# A nanobody against a DUF2288 protein from Methylomonas, mutation by mutation

The nanobody covers a mixed surface on a DUF2288 domain-containing protein from Methylomonas. Hydrophobic side chains from the target's helices lie beside a tryptophan and a proline on its strands, with loops and a few polar and charged residues completing the site. All structures and outcomes here are computed rather than measured, so read any effect on binding as a prediction.

Target sequence: MTDSLRDLEKTKLNQETSLISWLELQRFFAAGLAISVEKELDLVEVAYQFSIDNKQIVNDWLQAKRIAPVSDQLARDWFENKADVWAVVVKPWILVQDATTRPSAINH

Starting nanobody (VHH): QLQLVESGGGLVQAGGSLRLSCTASGFSFHMGWFRQGPGKEREFVASIMYGLGSTYYADSVKGRFTISRDNAKNTLYLQMNSLKSEDTAVYYCATGFSPLIITTGPEDYDYWGKGTRVTVSS

Co-folded model of the target and the binder:
């Protein structure tokens, strides 16, 4: 029973996840509401666990540094590189994941 | 693992002010102050979320107490003005990892400090 509700909610969160320029998210960063998610985590799974207030797994991720508030250094790097991020809102937070963490060789 | 250290308690005259501090060893989504007076149950005082810092206050302290946090230092503050004898208590700092807006209950908080005593005389 809960698996069906979980799958439905994750589908909704996936549909709400968008690729957006980090430049568009400066007000969230300035407000301290941007949470970075490491590339090895599933952004939609993290958003789901936020949405159900699963503080145990969220605390585990924070302690392991797998999620964290976006740092000033990371924000500056993303800003200067005009990075794109995957983003999903779980009010009041916006969860962001670097869409460009895989190196792309510039063939030209 | 996360450690909380309160400071700033002491003896103060009624109508006076004190500022409590609490330093956390790491990040949390929300921090709060609770207090326990002599012979009473622990009660909520104030809480604040990380970021722009939505704040919540118990009715008994609204307008007199101000909660704030320095996110870079993981430090929580409680400015207590217009202190009354009923504010006498051990004040506890607490942190929570629930990502949602917290309630006034202690069940929303995961780590607790050892407390700092505030005594308001006359």
């Amino acid at each position: 029973m809960t698996d069906s509700l979980r799958d439905l909610e994750k589908t909704k969160l996936n549909q709400e996840t968008s690729l957006i320029s980090w430049l568009e998210l400066q007000r969230f960063f300035a407000a301290g509401l941007a949470i970075s998610v490491e590339k090895e985590l599933d952004l939609v799974e993290v958003a789901y666990q936020f949405s159900i207030d699963n503080k145990q797994i969220v605390n585990d991720w924070l302690q392991a540094k797998r999620i964290a508030p976006v740092s000033d250094q990371l924000a500056r790097d993303w800003f200067e590189n005009k990075a794109d991020v995957w983003a999903v809102v779980v009010k009041p937070w916006i969860l962001v994941q670097d869409a460009t963490t895989r190196p792309s060789a510039i063939n030209h | 693992q996360l450690q909380l250290v309160e400071s700033g308690g002491g003896l103060v005259q009624a109508g006076g002010s004190l500022r409590l501090s609490c330093t956390a060893s790491g990040f949390s989504f929300h921090m709060g102050w609770f207090r326990q007076g002599p012979g009473k149950e622990r009660e909520f005082v104030a809480s604040i979320m990380y970021g722009l810092g939505s704040t919540y206050y118990a009715d008994s302290v609204k307008g007199r107490f101000t909660i704030s946090r320095d996110n870079a230092k993981n430090t929580l503050y409680l400015q207590m003005n217009s202190l009354k004898s009923e504010d006498t208590a051990v004040y506890y700092c607490a942190t929570g990892f629930s990502p949602l807006i917290i309630t006034t209950g202690p069940e929303d908080y995961d780590y607790w400090g050892k407390g700092t005593r505030v005594t308001v005389s006359s």

Numbering runs sequentially along each chain and follows no antibody scheme. Every mutation is in the binder, and each variant is compared with the working design, meaning the best one so far.

## The aromatic contacts

Y50H is about level with the starting design by the score. The binder's tyrosine lies against target G32, P69 and W93, while histidine keeps only W93. The other contacts appear dispensable, but nothing is gained and tyrosine stays.

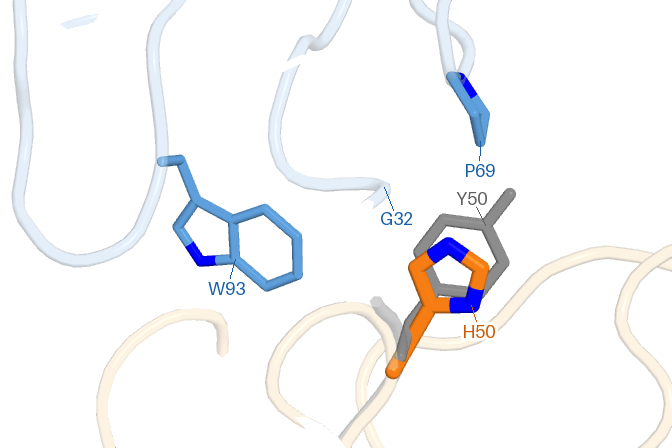
Y50H beside target G32, P69 and W93, with the old side chain in gray, the new one in orange and target residues in blue. These views use one predicted model apiece and draw its polar contacts as dashes; some don't hold up in repeat predictions, and the text doesn't count them.

F97T also makes no real difference to the score and is set aside. Binder F97, in the CDR3 loop, rests on the target's helical residues N59 and L62. Threonine retains only N59, and packing is also lost between binder P99 and target D53 and between binder D110 and target K55. In this background, the ring is apparently not essential.

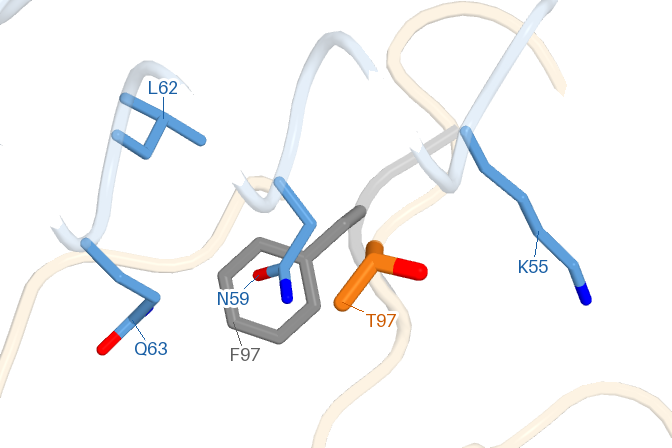
F97T with target K55, N59, L62 and Q63.

With Y111T, the result is again a tie. The binder's tyrosine hydrogen-bonds to target N59, whereas threonine has no lasting contact, and binder F97 comes off target L62. That hydrogen bond seems to contribute little, and the starting design stands.

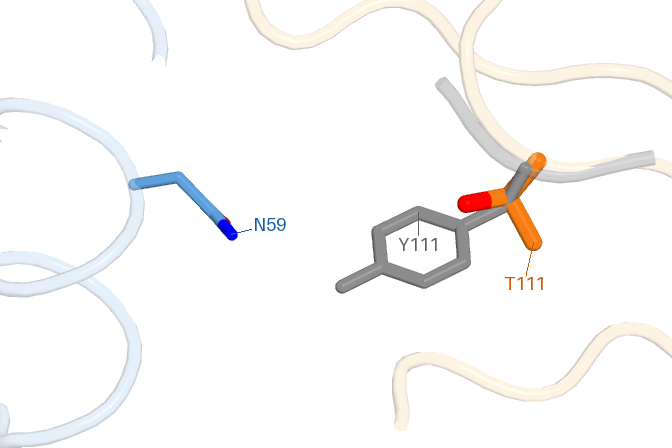
Y111T with target N59.

F29I is superior by the score and becomes the working design. In the binder's CDR1 loop, phenylalanine meets a hydrophobic patch made of target F50, V58, L62 and W93. Isoleucine keeps all but F50, and binder P99 gains contact with target V58. Meanwhile, binder L52 loses its backbone hydrogen bond and packing with target A31, and binder D110 stops packing against target K55. A smaller hydrophobic side chain may let the loops settle differently, though the contacts alone do not explain the gain.

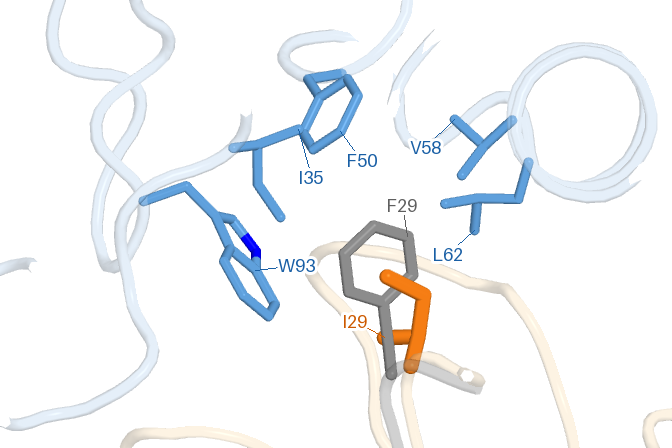
F29I among target I35, F50, V58, L62 and W93.

## CDR3 along the target's helices

D108S scores about the same as the new working design and is not kept. The binder's aspartate has a backbone hydrogen bond with target K55, which serine only grazes. Binder E107 gains a backbone hydrogen bond to that lysine and binder Y111 bonds to target N59, which may compensate.

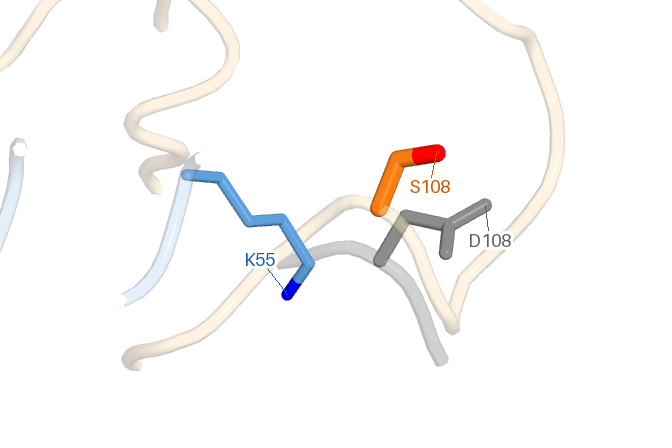
D108S with target K55.

F97D is far inferior by the score. Where phenylalanine covered target N59 and L62, the aspartate variant cannot be placed on the target with confidence. A likely reason is the cost of stripping water from a charged group to set it against leucine, a cost that neutral threonine would largely avoid.

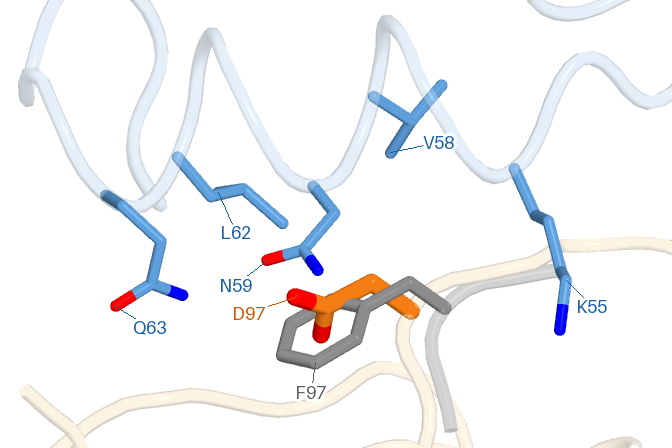
F97D laid onto the earlier design's pose, with target K55, V58, N59, L62 and Q63.

By the score, P99M is inferior. The binder's proline nestles against target F50, D53 and V58, with a backbone hydrogen bond to W93. Methionine packs against all four, but its backbone bond goes to D53 instead. Binder S98 and Y111 gain contacts, while binder I29 loses target V58 and binder L100 loses both target S51 and a backbone bond to D53. The longer side chain seems to rearrange the loop at a net cost.

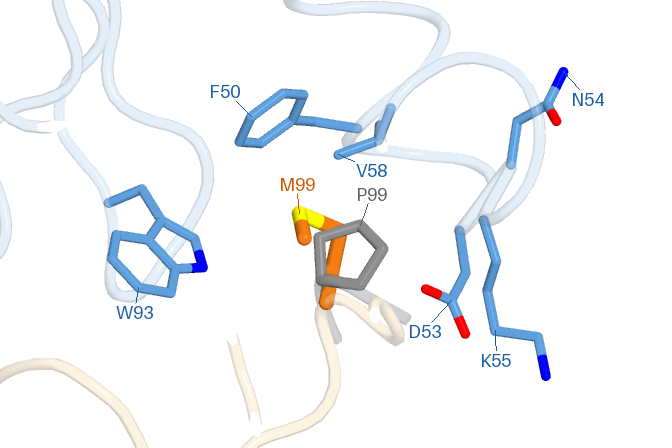
P99M among target F50, D53, K55, V58 and W93.

F97A likewise proves inferior by the score. Alanine keeps target N59 but no longer reaches L62, and binder I29 loses target V58. New hydrogen bonds from binder F27 to target Q63 and from binder S98 to target D53 do not make up the difference. Threonine also lost L62, without penalty, so either its extra bulk helps or this position matters more once the binder carries I29.

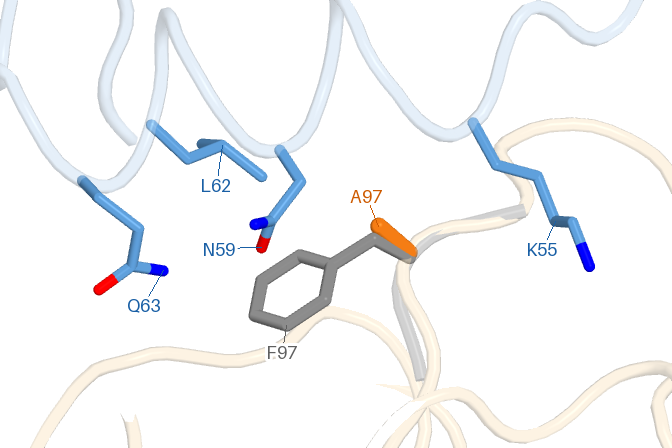
F97A with target K55, N59, L62 and Q63.

P99I is inferior by the score, and by a wide margin. Proline's fit against target F50, D53 and V58 gives way to a complex too uncertain to interpret. Together with the methionine result, this suggests that a larger hydrophobic side chain does not suit the spot, despite its nonpolar neighbors.

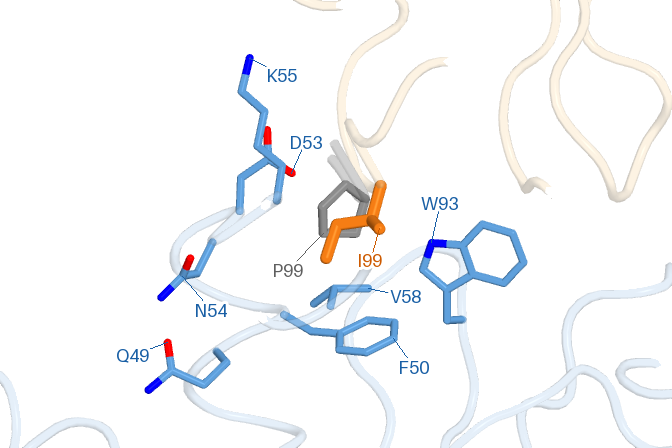
P99I with target F50, D53, K55, V58 and W93.

## Around the rim of the site

Y50L leaves the score essentially unchanged and is not carried forward. In the working design, the binder's tyrosine touches target G32 and W93. Leucine merely brushes W93, while binder M49 picks up target P92. As with histidine, reduced contact here appears to cost little.

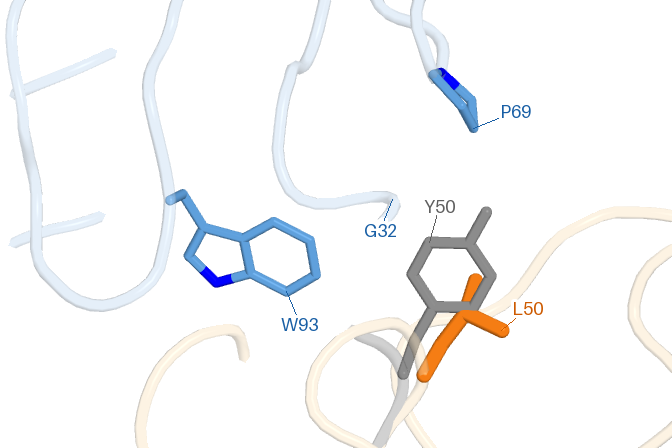
Y50L beside target G32, P69 and W93.

Y111K comes out far inferior by the score. The binder's tyrosine now only skims target N59 and Q63, lysine finds no stable partner, and binder I29 loses target V58. These small changes do not explain so large a drop. Since threonine was tolerated earlier, the added positive charge may be responsible, perhaps through repulsion from target K55.

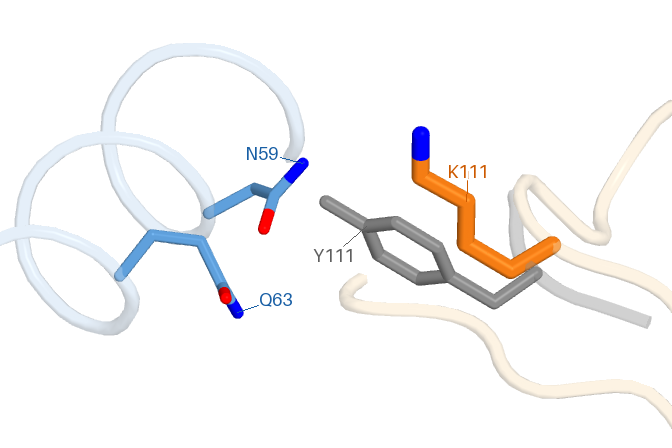
Y111K with target N59 and Q63.

D110G is inferior to the working design by the score. The binder's aspartate forms a salt bridge with target K55, and glycine offers no steady contact in its place. Binder F27 and S98 gain contacts, while binder I29 loses target V58. The missing charge pair is the simplest explanation, although glycine may also loosen the loop.

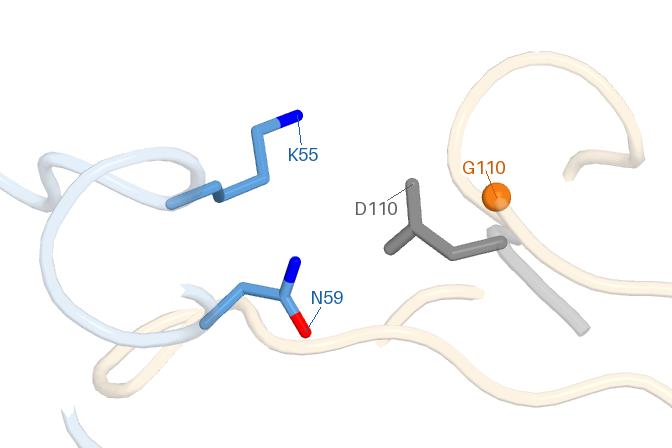
D110G with target K55 and N59.

For G51L, the result is far inferior by the score. The glycine, in the binder's CDR2, sits just within reach of target A31, G32 and L33, and with leucine no reliable binding mode emerges. There may be no room for a large side chain, or the loop may need backbone angles that favor glycine. Light contact does not always mean that a position is free to change.

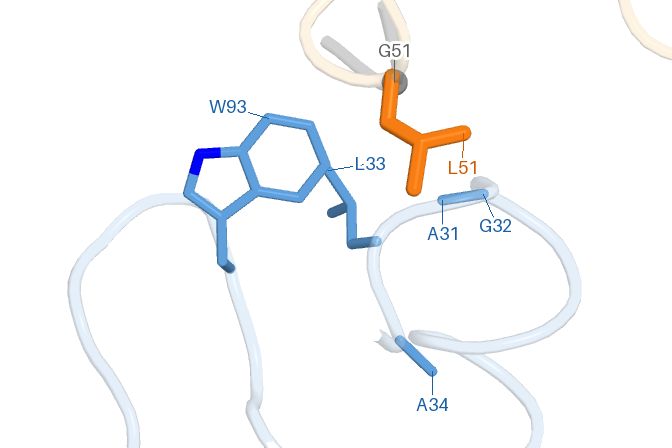
G51L laid onto the earlier design's pose, with target A31, G32, L33, A34 and W93.

## The hydrophobic patch and neighboring target D53

P99T is superior by the score and joins F29I in the working design. Threonine preserves proline's packing against target F50 and V58 and its backbone hydrogen bond to W93. It adds a hydrogen bond to the backbone of target F50, plus side-chain and backbone bonds with D53. Threonine probably suits this partly polar spot because it stays compact while supplying a hydroxyl and a backbone NH, both of which proline lacks.

Elsewhere, binder S98 engages target D53 and K55, and binder L52 regains its backbone bond with target A31. Binder I29, Y50 and L100 lose target V58, W93 and S51, respectively. Several inferior variants also lost that V58 contact, so its loss alone is unlikely to explain them.

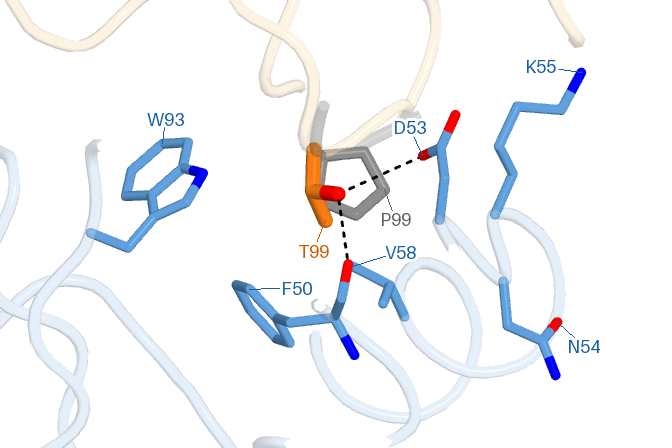
P99T among target F50, D53, K55, V58 and W93.

The reversion I29F is on a par with the working design by the score, so isoleucine stays. Isoleucine now touches target L62 and W93, and phenylalanine adds I35, F50 and V58 to no evident benefit. The earlier advantage of isoleucine may therefore depend on which residue occupies binder position 99.

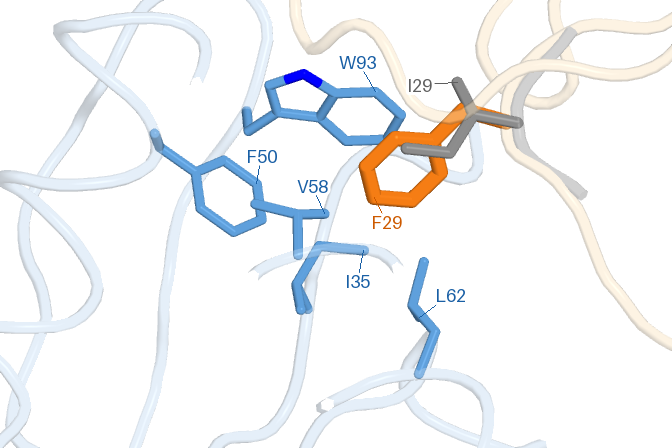
I29F among target I35, F50, V58, L62 and W93.

By the score, T99Y is far inferior. Threonine hydrogen-bonds to target F50, D53 and W93, whereas the tyrosine variant has no dependable placement. Tyrosine also has a hydroxyl, but carries it on a ring that is probably too large for the space.

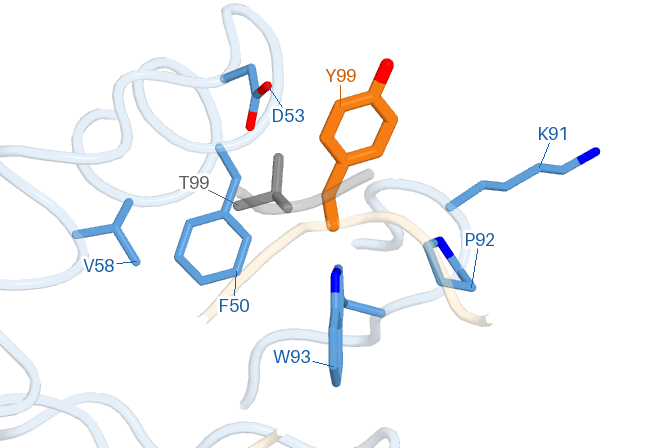
T99Y with target F50, D53, V58, K91, P92 and W93.

T99Q, too, is far inferior by the score. No convincing complex forms in the model to replace threonine's network around target F50 and D53. Glutamine can make hydrogen bonds, but its amide lies farther from the backbone, which suggests that polarity helps only at the proper reach.

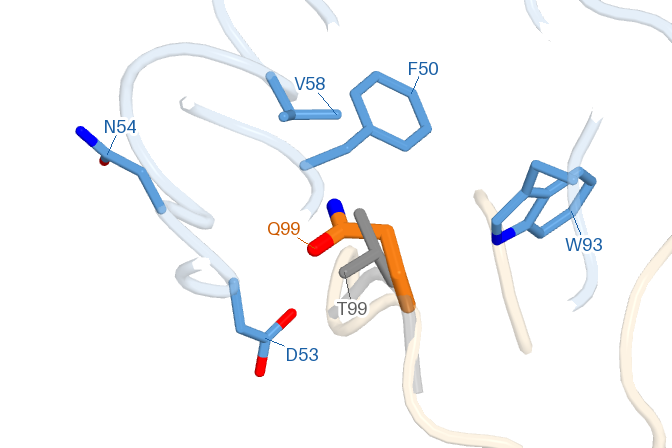
T99Q with target F50, D53, N54, V58 and W93.

L100R is superior by the score and is kept. The binder's leucine simply leans on target D53, while arginine maintains that packing and adds a salt bridge. The gain plausibly comes from giving this acidic loop residue an oppositely charged partner in place of a nonpolar one.

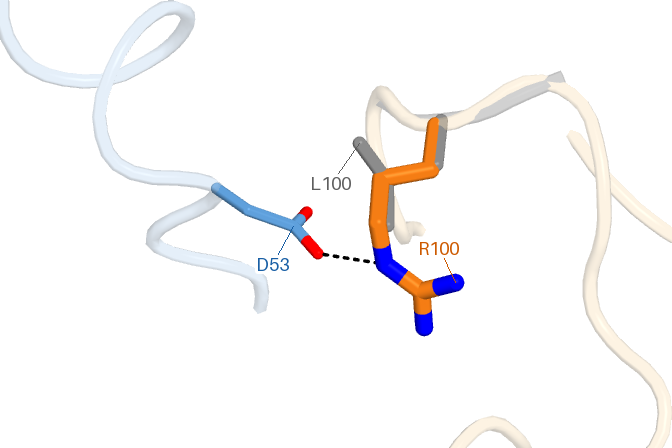
L100R with target D53.

## The interface as a whole

The best design overall is F29I/P99T/L100R. It is far superior to the starting nanobody by the score, and its interface is predicted with confidence.

Final sequence: QLQLVESGGGLVQAGGSLRLSCTASGFSIHMGWFRQGPGKEREFVASIMYGLGSTYYADSVKGRFTISRDNAKNTLYLQMNSLKSEDTAVYYCATGFSTRIITTGPEDYDYWGKGTRVTVSS

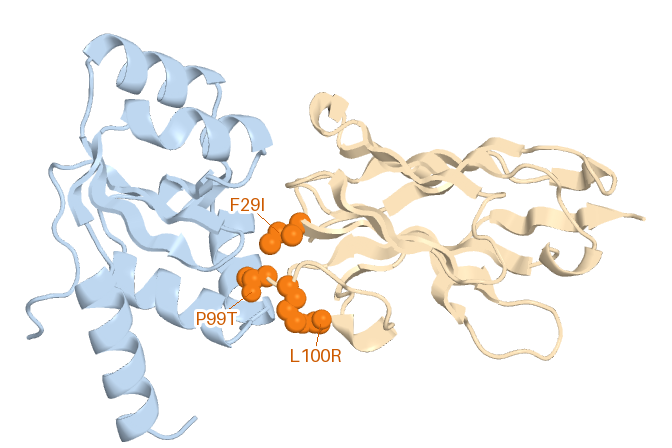
The final complex, with the target in pale blue, the binder in pale orange and the side chains of F29I/P99T/L100R as orange spheres.

The predictions favor a binder that covers the target's hydrophobic patch and pairs with the charges beside it. Binder position 99 is especially selective, preferring a compact threonine that packs against target F50 and V58 while hydrogen-bonding to D53. Binder S98 and a positive side chain at 100 also engage D53, and an acidic side chain at binder 110 complements target K55. Over target L62 and W93, either isoleucine or phenylalanine serves at binder 29 once T99 is present. Phenylalanine is the safest choice at binder 97, although threonine is tolerated in the starting background.

On the binder, the predictions argue against larger side chains at 99, aspartate or alanine at 97, lysine at 111, glycine at 110 and bulk in place of G51. Binder positions 50 and 108 accept the substitutions tried without gain, so the modeled priorities are a close fit at 99, hydrophobic cover from 29 and 97, and matching charges at 100 and 110.